Client: The target is Immunity protein 30, from Pseudomonadota: MNRIDLINQLAAISQSDDIIELTAALIDSLSSSSPGVEMLDPILRFMESHPDWDFGLPGPLVHFVEKFYRRGYEEELLKSVQRRPTAHTAWMLNRIINGEKDAITKAKLIGVMQNASQNPSIDSATLERINHFLSLHQQ

The starting design is a 64-residue minibinder: MEYTEEQLIAIAKKAIEVFEKNGEGQEDTVASHKYYLKRGEVDMIEYVLNSMQEEHLQEVLKQL

Folding the sequences together gives this model.
């Protein structure tokens, strides 16, 4: 599966009770083709375009993206949050903040979350989740 | 944080146990641990453990 095939298959998914099953099947197909980090961007942009869709707890898209941890995932996530935060991507960023050992880098990541709370396109559920996470880091 | 594979598995199982009973706001963490534990993906178990809020991780470690 190439990047264009992935974009087209994502675009065919509609908001339905089957979305977890449909995204799981798509991720299984994608994973069997030995995908590179370049496949993260279309998945992240798909989530950005549907901030009110529930992709799971956290669901197949998030699990796939996080598997690129230490292989370009962190950089792609930051670009996504800066474009448009969602409840899923804010939670993913909070995971990275919690795991960061370097105080200077951790403070910069918290700054990204703070800036995301000011995004003019932010939905109320995402803002509420961001504010909760920020309250956990105020020490 | 340096845990053996067996220790990572034990901590993940305890985290599921602790937060399923008192899982306010931890549903996503529990689901991640279950997912990676079922698949045997120990490196992702370590990632999820290292990404937990410190107070939650300490609660799990206290109950081991």
């Amino acid at each position: 599966m190439n990047r264009i095939d992935l974009i087209n298959q994502l675009a065919a998914i509609s908001q339905s009770d089957d979305i977890i099953e449909l995204t799981a099947a798509l991720i299984d197909s994608l994973s069997s083709s030995s995908p590179g980090v370049e496949m993260l961007d279309p998945i992240l942009r798909f989530m950005e375009s549907h901030p009110d869709w529930d992709f799971g707890l956290p669901g197949p898209l998030v699990h796939f993206v996080e598997k690129f941890y230490r292989r370009g995932y962190e950089e792609e996530l930051l670009k996504s949050v800066q474009r448009r935060p969602t409840a899923h991507t804010a939670w993913m960023l909070n995971r990275i903040i919690n795991g960061e050992k370097d105080a200077i880098t951790k403070a910069k990541l918290i700054g990204v979350m703070q800036n995301a709370s000011q995004n003019p396109s932010i939905d109320s559920a995402t803002l509420e989740r961001i504010n909760h996470f920020l309250s956990l880091h105020q020490q | 944080m340096e845990y053996t594979e067996e220790q990572l598995i034990a901590i993940a199982k305890k985290a599921i146990e602790v937060f399923e009973k008192n899982g306010e706001g931890q549903e996503d963490t529990v689901a991640s641990h279950k997912y990676y534990l079922k698949r045997g993906e120990v490196d992702m178990i370590e990632y999820v453990l290292n990404s937990m809020q410190e107070e939650h991780l300490q609660e799990v470690l206290k109950q081991l």

How does it sit on the target?

Consultant: All structures and binding effects here are model predictions, and experiments could show something different. On the binder's second helix, Asp28 rests against target Leu57 and Trp91 and forms a salt bridge with target Arg129. Binder Ala31 also meets that leucine, binder Ser32 hydrogen-bonds to target Arg95, and binder Tyr35 lies against target His63. From a loop, binder Glu41 pairs with target Lys67.

On the binder's third helix, Met44 covers target Glu66 and Lys67, and Tyr47 covers target Glu66 and Tyr69. Binder Ser51 touches target Arg95 and makes a backbone hydrogen bond to target Asn98. Just beyond, binder Gln53 reaches target Leu136.

Client: What does Y35W do?

Consultant: It is computed to be neutral, so the starting design remains the running best. The larger ring keeps target His63 and adds Pro60. Binder Ser32 gains a hydrogen bond to that histidine, while binder Gln53 leaves target Leu136.

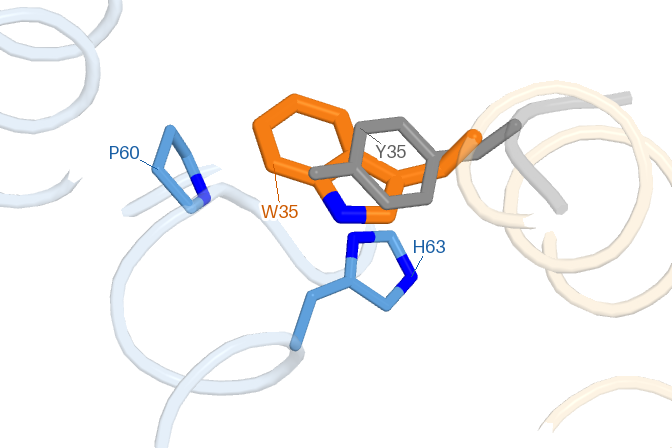
Y35W, with the old side chain in gray, the new one in orange, and target Pro60 and His63 in blue. In every panel, a dashed line is a polar contact in that particular model; the discussion ignores those that don't recur across predictions.

Client: And Y47A, M52G and Q53N together?

Consultant: That candidate is computed to be strongly unfavorable, with no reliable placement on the target. Removing the ring that covers target Glu66 and Tyr69 is a plausible cause, but the two loop mutations may contribute.

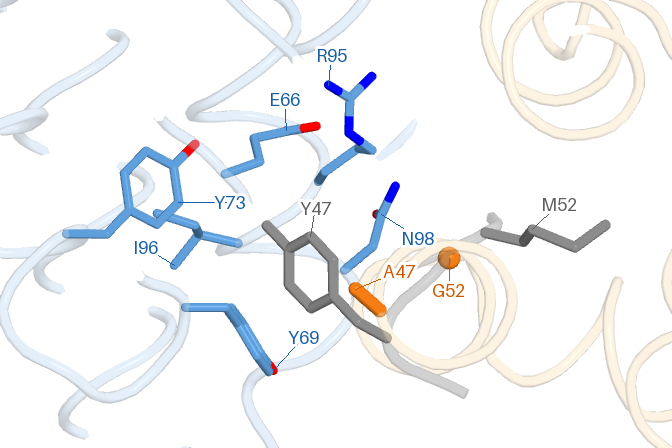
Y47A and M52G, near target Glu66, Tyr69, Arg95 and Asn98.

Client: What about S32E, Y35R and Q53R?

Consultant: The set is computed to be unfavorable, and its binding geometry is uncertain. It puts charges where neutral side chains meet target Arg95, His63 and Leu136, though no single mutation can be blamed.

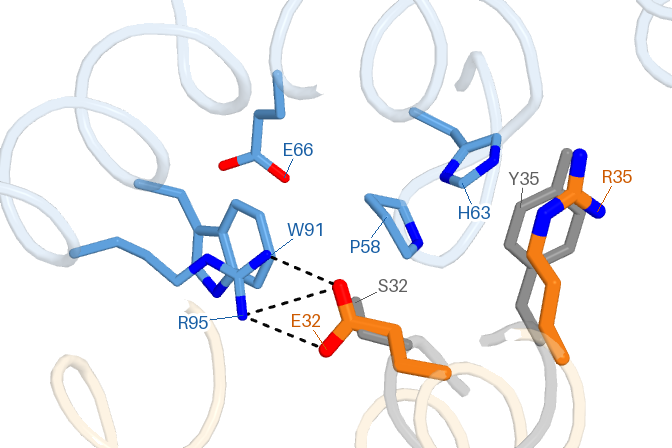
S32E and Y35R, beside target His63, Glu66, Trp91 and Arg95.

Client: How does Q53E fare alone?

Consultant: It is computed to make little difference and is not kept. This loop residue exchanges contact with target Leu136 for a hydrogen bond to target Asn98, apparently an even trade.

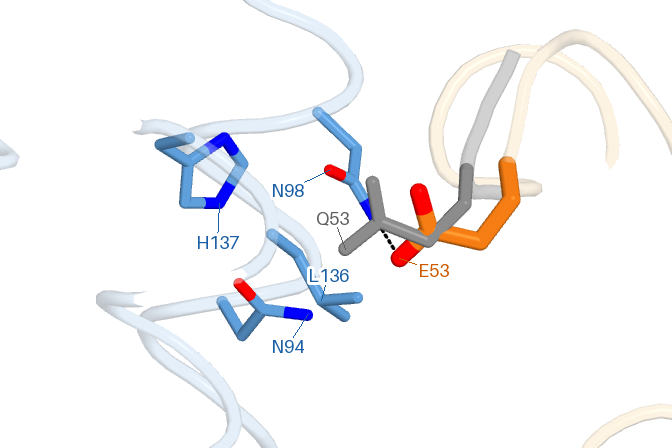
Q53E, with target Asn98 and Leu136.

Client: And Y36M?

Consultant: This mutation is computed to be unfavorable. The tyrosine, on the second helix, only grazes target His63, Glu66 and Lys67, and methionine brushes just the histidine. Binder Ser32 also loses its bond to target Arg95, so the cost may be indirect.

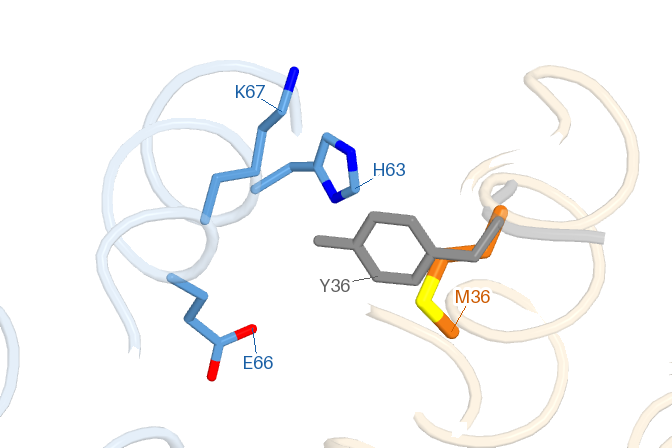
Y36M, facing target His63, Glu66 and Lys67.

Client: What if Y36S is paired with M44A?

Consultant: Together they are computed to be highly unfavorable, and no dependable pose emerges. Both shorten side chains facing target Glu66 and Lys67, which probably leaves that patch poorly covered.

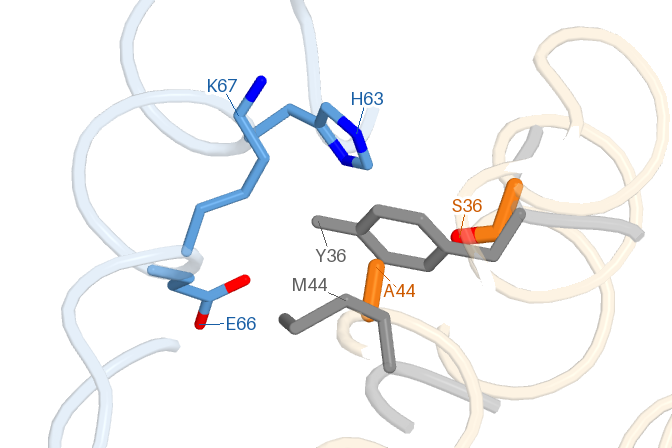
M44A and Y36S, opposite target His63, Glu66 and Lys67.

Client: What comes of S51T with Q53H?

Consultant: The pair is computed to be favorable and becomes the running best. Threonine keeps serine's contacts with target Arg95 and Asn98, while histidine hydrogen-bonds to the backbone of target Leu136. Binder Tyr35 and Tyr36 also settle against target Pro58.

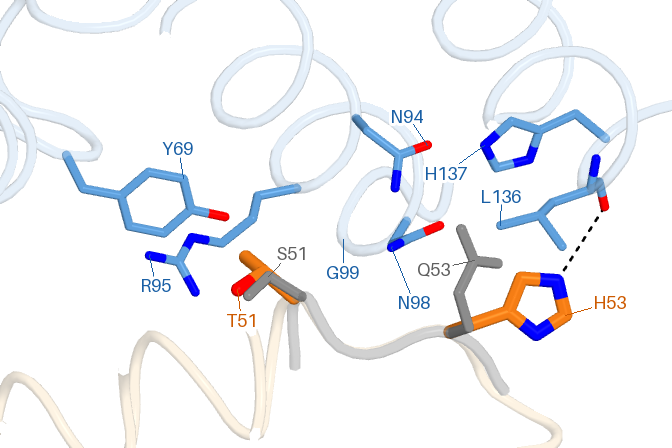
S51T and Q53H, among target Tyr69, Arg95, Asn98 and Leu136.

Client: And T51S, leaving that histidine in place?

Consultant: The reversal is computed to be unfavorable, so threonine stays. Serine still touches target Arg95, but the bond to target Asn98 disappears, as does the one from binder His53 to target Leu136. Threonine's extra methyl group may steady this end of the helix.

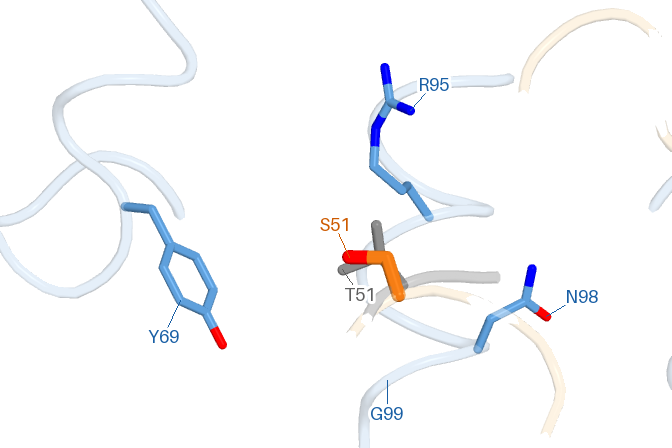
T51S, near target Arg95 and Asn98.

Client: What do R39Y and E41R do?

Consultant: They are computed to be unfavorable. In the running best, binder Arg39 leans on target His63 and binder Glu41 hydrogen-bonds to it. The new tyrosine finds no lasting contact, and the new arginine only skims target Lys67, whose like charge may repel it. The salt bridge to target Arg129 also goes.

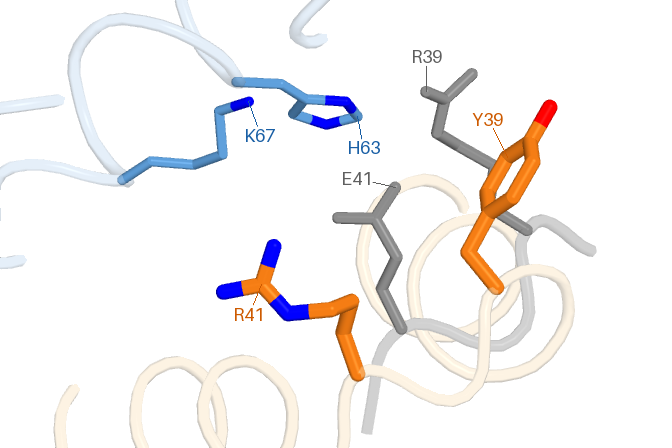
E41R and R39Y, with target His63 and Lys67.

Client: How about D28T?

Consultant: Computed to be favorable, it joins the running best. Threonine stays against target Trp91 but gives up the salt bridge to target Arg129. No contact is gained, so the contacts don't explain the improvement.

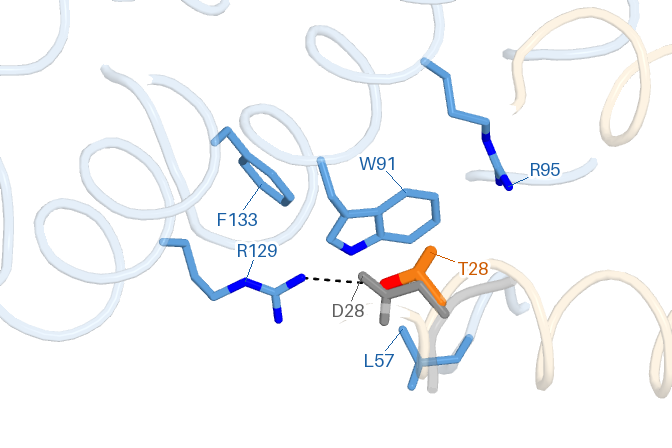
D28T, beside target Leu57, Trp91 and Arg129.

Client: And Y35M, Y36T and E41Q?

Consultant: This candidate is computed to be strongly unfavorable and cannot be placed with confidence. All three original residues engage target His63, and both rings also meet target Pro58, so the combination may strip too much from one patch.

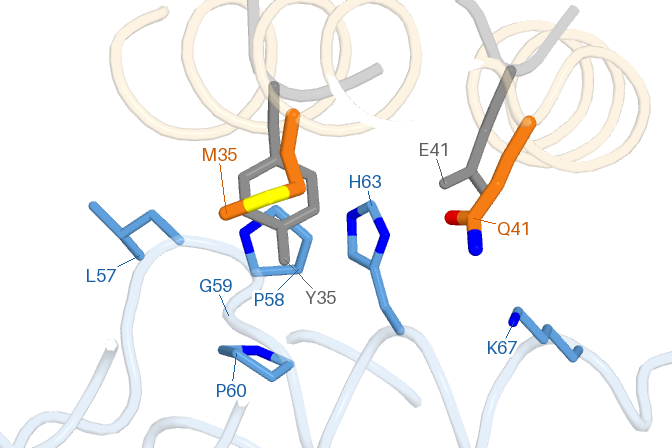
Y35M and E41Q, around target Pro58, Gly59, His63 and Lys67.

Client: What happens with S32D, Y47Q and N50Q?

Consultant: The result is computed to be unfavorable. Aspartate forms a salt bridge with target Arg95 and a hydrogen bond to target His63, but sits near negatively charged target Glu66. Binder Gln47 still reaches target Glu66 and Tyr69 but not Arg95, and binder Gln50 stays peripheral. Binder Tyr35 and Tyr36 leave target Pro58. Repulsion and lost packing may outweigh the new bonds.

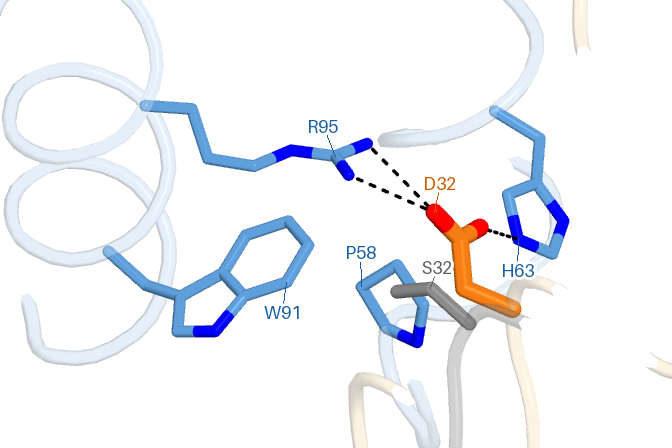
S32D, with target Pro58, His63, Trp91 and Arg95.

Client: And M44R with M52L?

Consultant: They are computed to be unfavorable by a wide margin. Binder Met44 spreads over target His63, Glu66 and Lys67, whereas arginine offers only a hydrogen bond to that glutamate's backbone. Binder position 52 hardly reaches target Asn98 either way, which points to the arginine without proving it responsible.

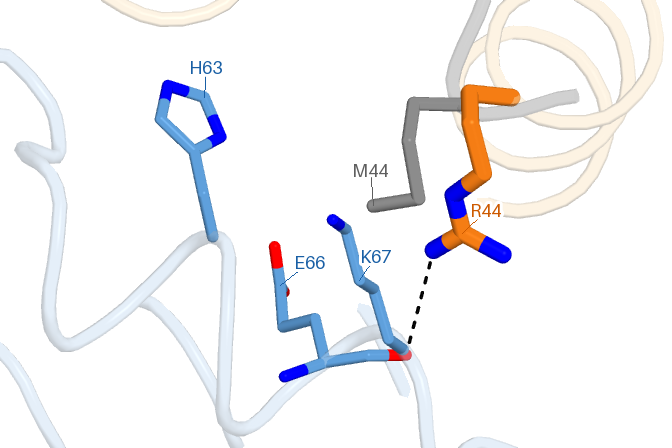
M44R, against target His63, Glu66 and Lys67.

Client: What does T51S do now that the binder carries Thr28?

Consultant: Again it is computed to be unfavorable. The bond to target Asn98 survives this time, but serine misses target Tyr69, and binder Met44 slips off target His63. Both reversals suggest that threonine helps seat the third helix.

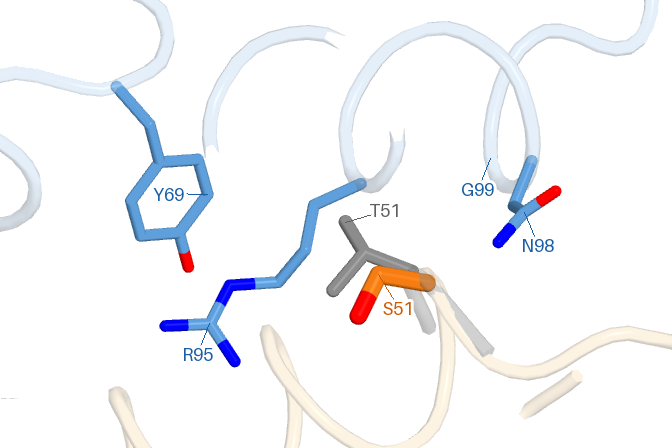
T51S, alongside target Tyr69, Arg95 and Asn98.

Client: How about A31M, Y35R and Y47W?

Consultant: The trio is computed to be very unfavorable, leaving no trustworthy pose. Bulkier residues may crowd target Leu57 and Tyr69, and arginine removes the ring lying over target Pro58, Gly59 and His63. These effects can't be separated.

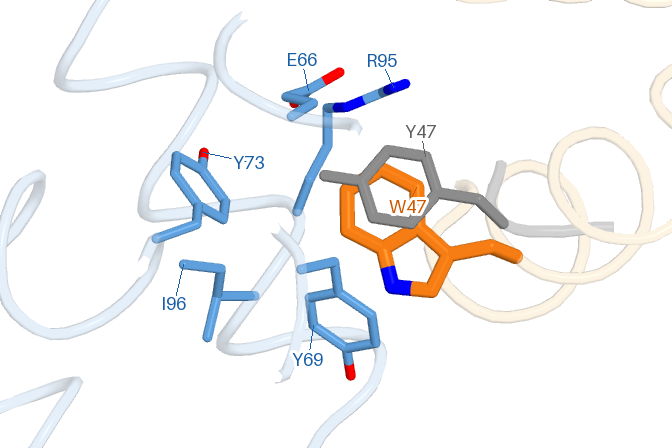
Y47W, near target Glu66, Tyr69 and Arg95.

Client: And A31S, S32G and N50L?

Consultant: These too are computed to be strongly unfavorable, with the placement unresolved. Serine brings polarity beside target Leu57, while glycine removes the hydroxyl bonded to target Arg95 and may loosen the helix. Leucine replaces a residue that merely grazes target Gly99, and its role is unclear.

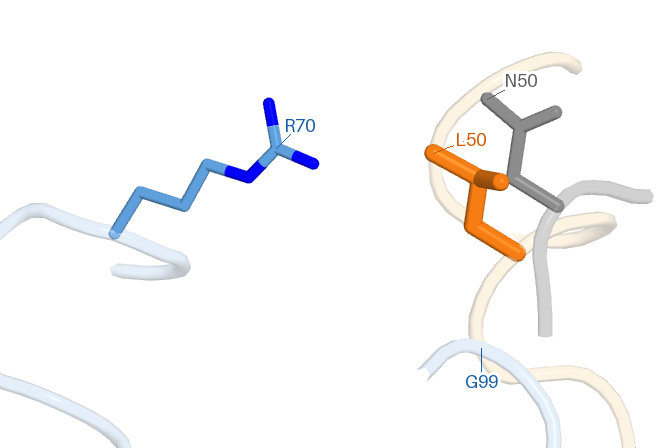
N50L, with target Arg70 and Gly99.

Client: What about T28D, Y36E and H53Q?

Consultant: This candidate is computed to be favorable and becomes the running best. Aspartate keeps target Trp91 and regains Leu57 and the salt bridge to Arg129. Glutamate swaps the tyrosine's packing for a hydrogen bond to target His63, and glutamine, like the histidine it replaces, makes only glancing contact. Binder Arg39 also bonds to target His63 and binder Ser32 meets target Trp91, though binder Tyr47 leaves target Arg95.

Since threonine outdid aspartate when binder position 28 changed alone, the polar network around target His63 is a likelier explanation, although no candidate isolates it.

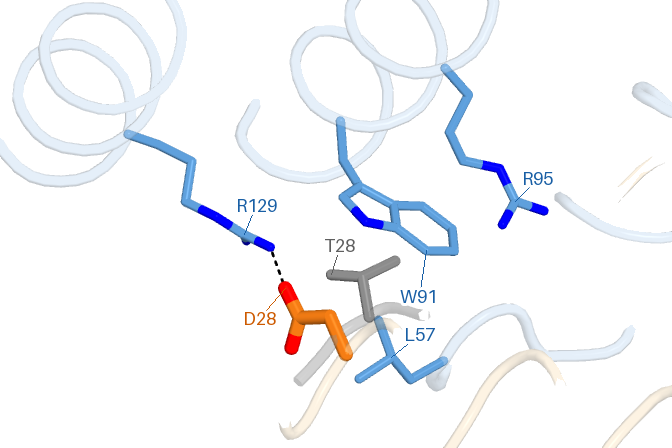
T28D, next to target Leu57, Trp91 and Arg129.

Client: Which design is best overall?

Consultant: That last candidate, which is computed to be far more favorable than the start and has a confidently predicted interface. Its only net mutations are Y36E and S51T: MEYTEEQLIAIAKKAIEVFEKNGEGQEDTVASHKYELKRGEVDMIEYVLNTMQEEHLQEVLKQL

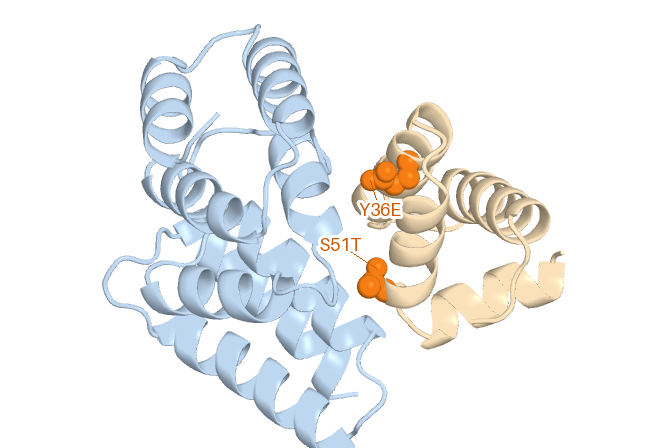
The whole final complex, with the target in pale blue, the binder in pale orange, and the side chains changed by Y36E and S51T as orange spheres.

Client: So what does this target want from a binder?

Consultant: The predictions favor two helices that combine close packing with polar bonds. The clearest preference is for threonine over serine at binder position 51, against target Arg95 and Asn98. They also favor keeping binder Tyr35 over target Pro58, Gly59 and His63, binder Met44 across target His63, Glu66 and Lys67, and binder Tyr47 against target Glu66 and Tyr69, though that evidence comes mostly from combined mutations. Tryptophan is tolerated in place of binder Tyr35.

Around this core, the favored design has binder Glu36, Arg39 and Glu41 hydrogen-bonding to target His63, with small binder Ala31 and Ser32 facing target Leu57 and Arg95. Binder position 28 can be threonine or aspartate against target Trp91, and binder position 53 accepts several polar residues. The predictions argue against shrinking the core side chains, placing arginine at binder positions 35, 41 or 44, or putting an acid at binder position 32, with the caution that each of these appears only alongside other mutations.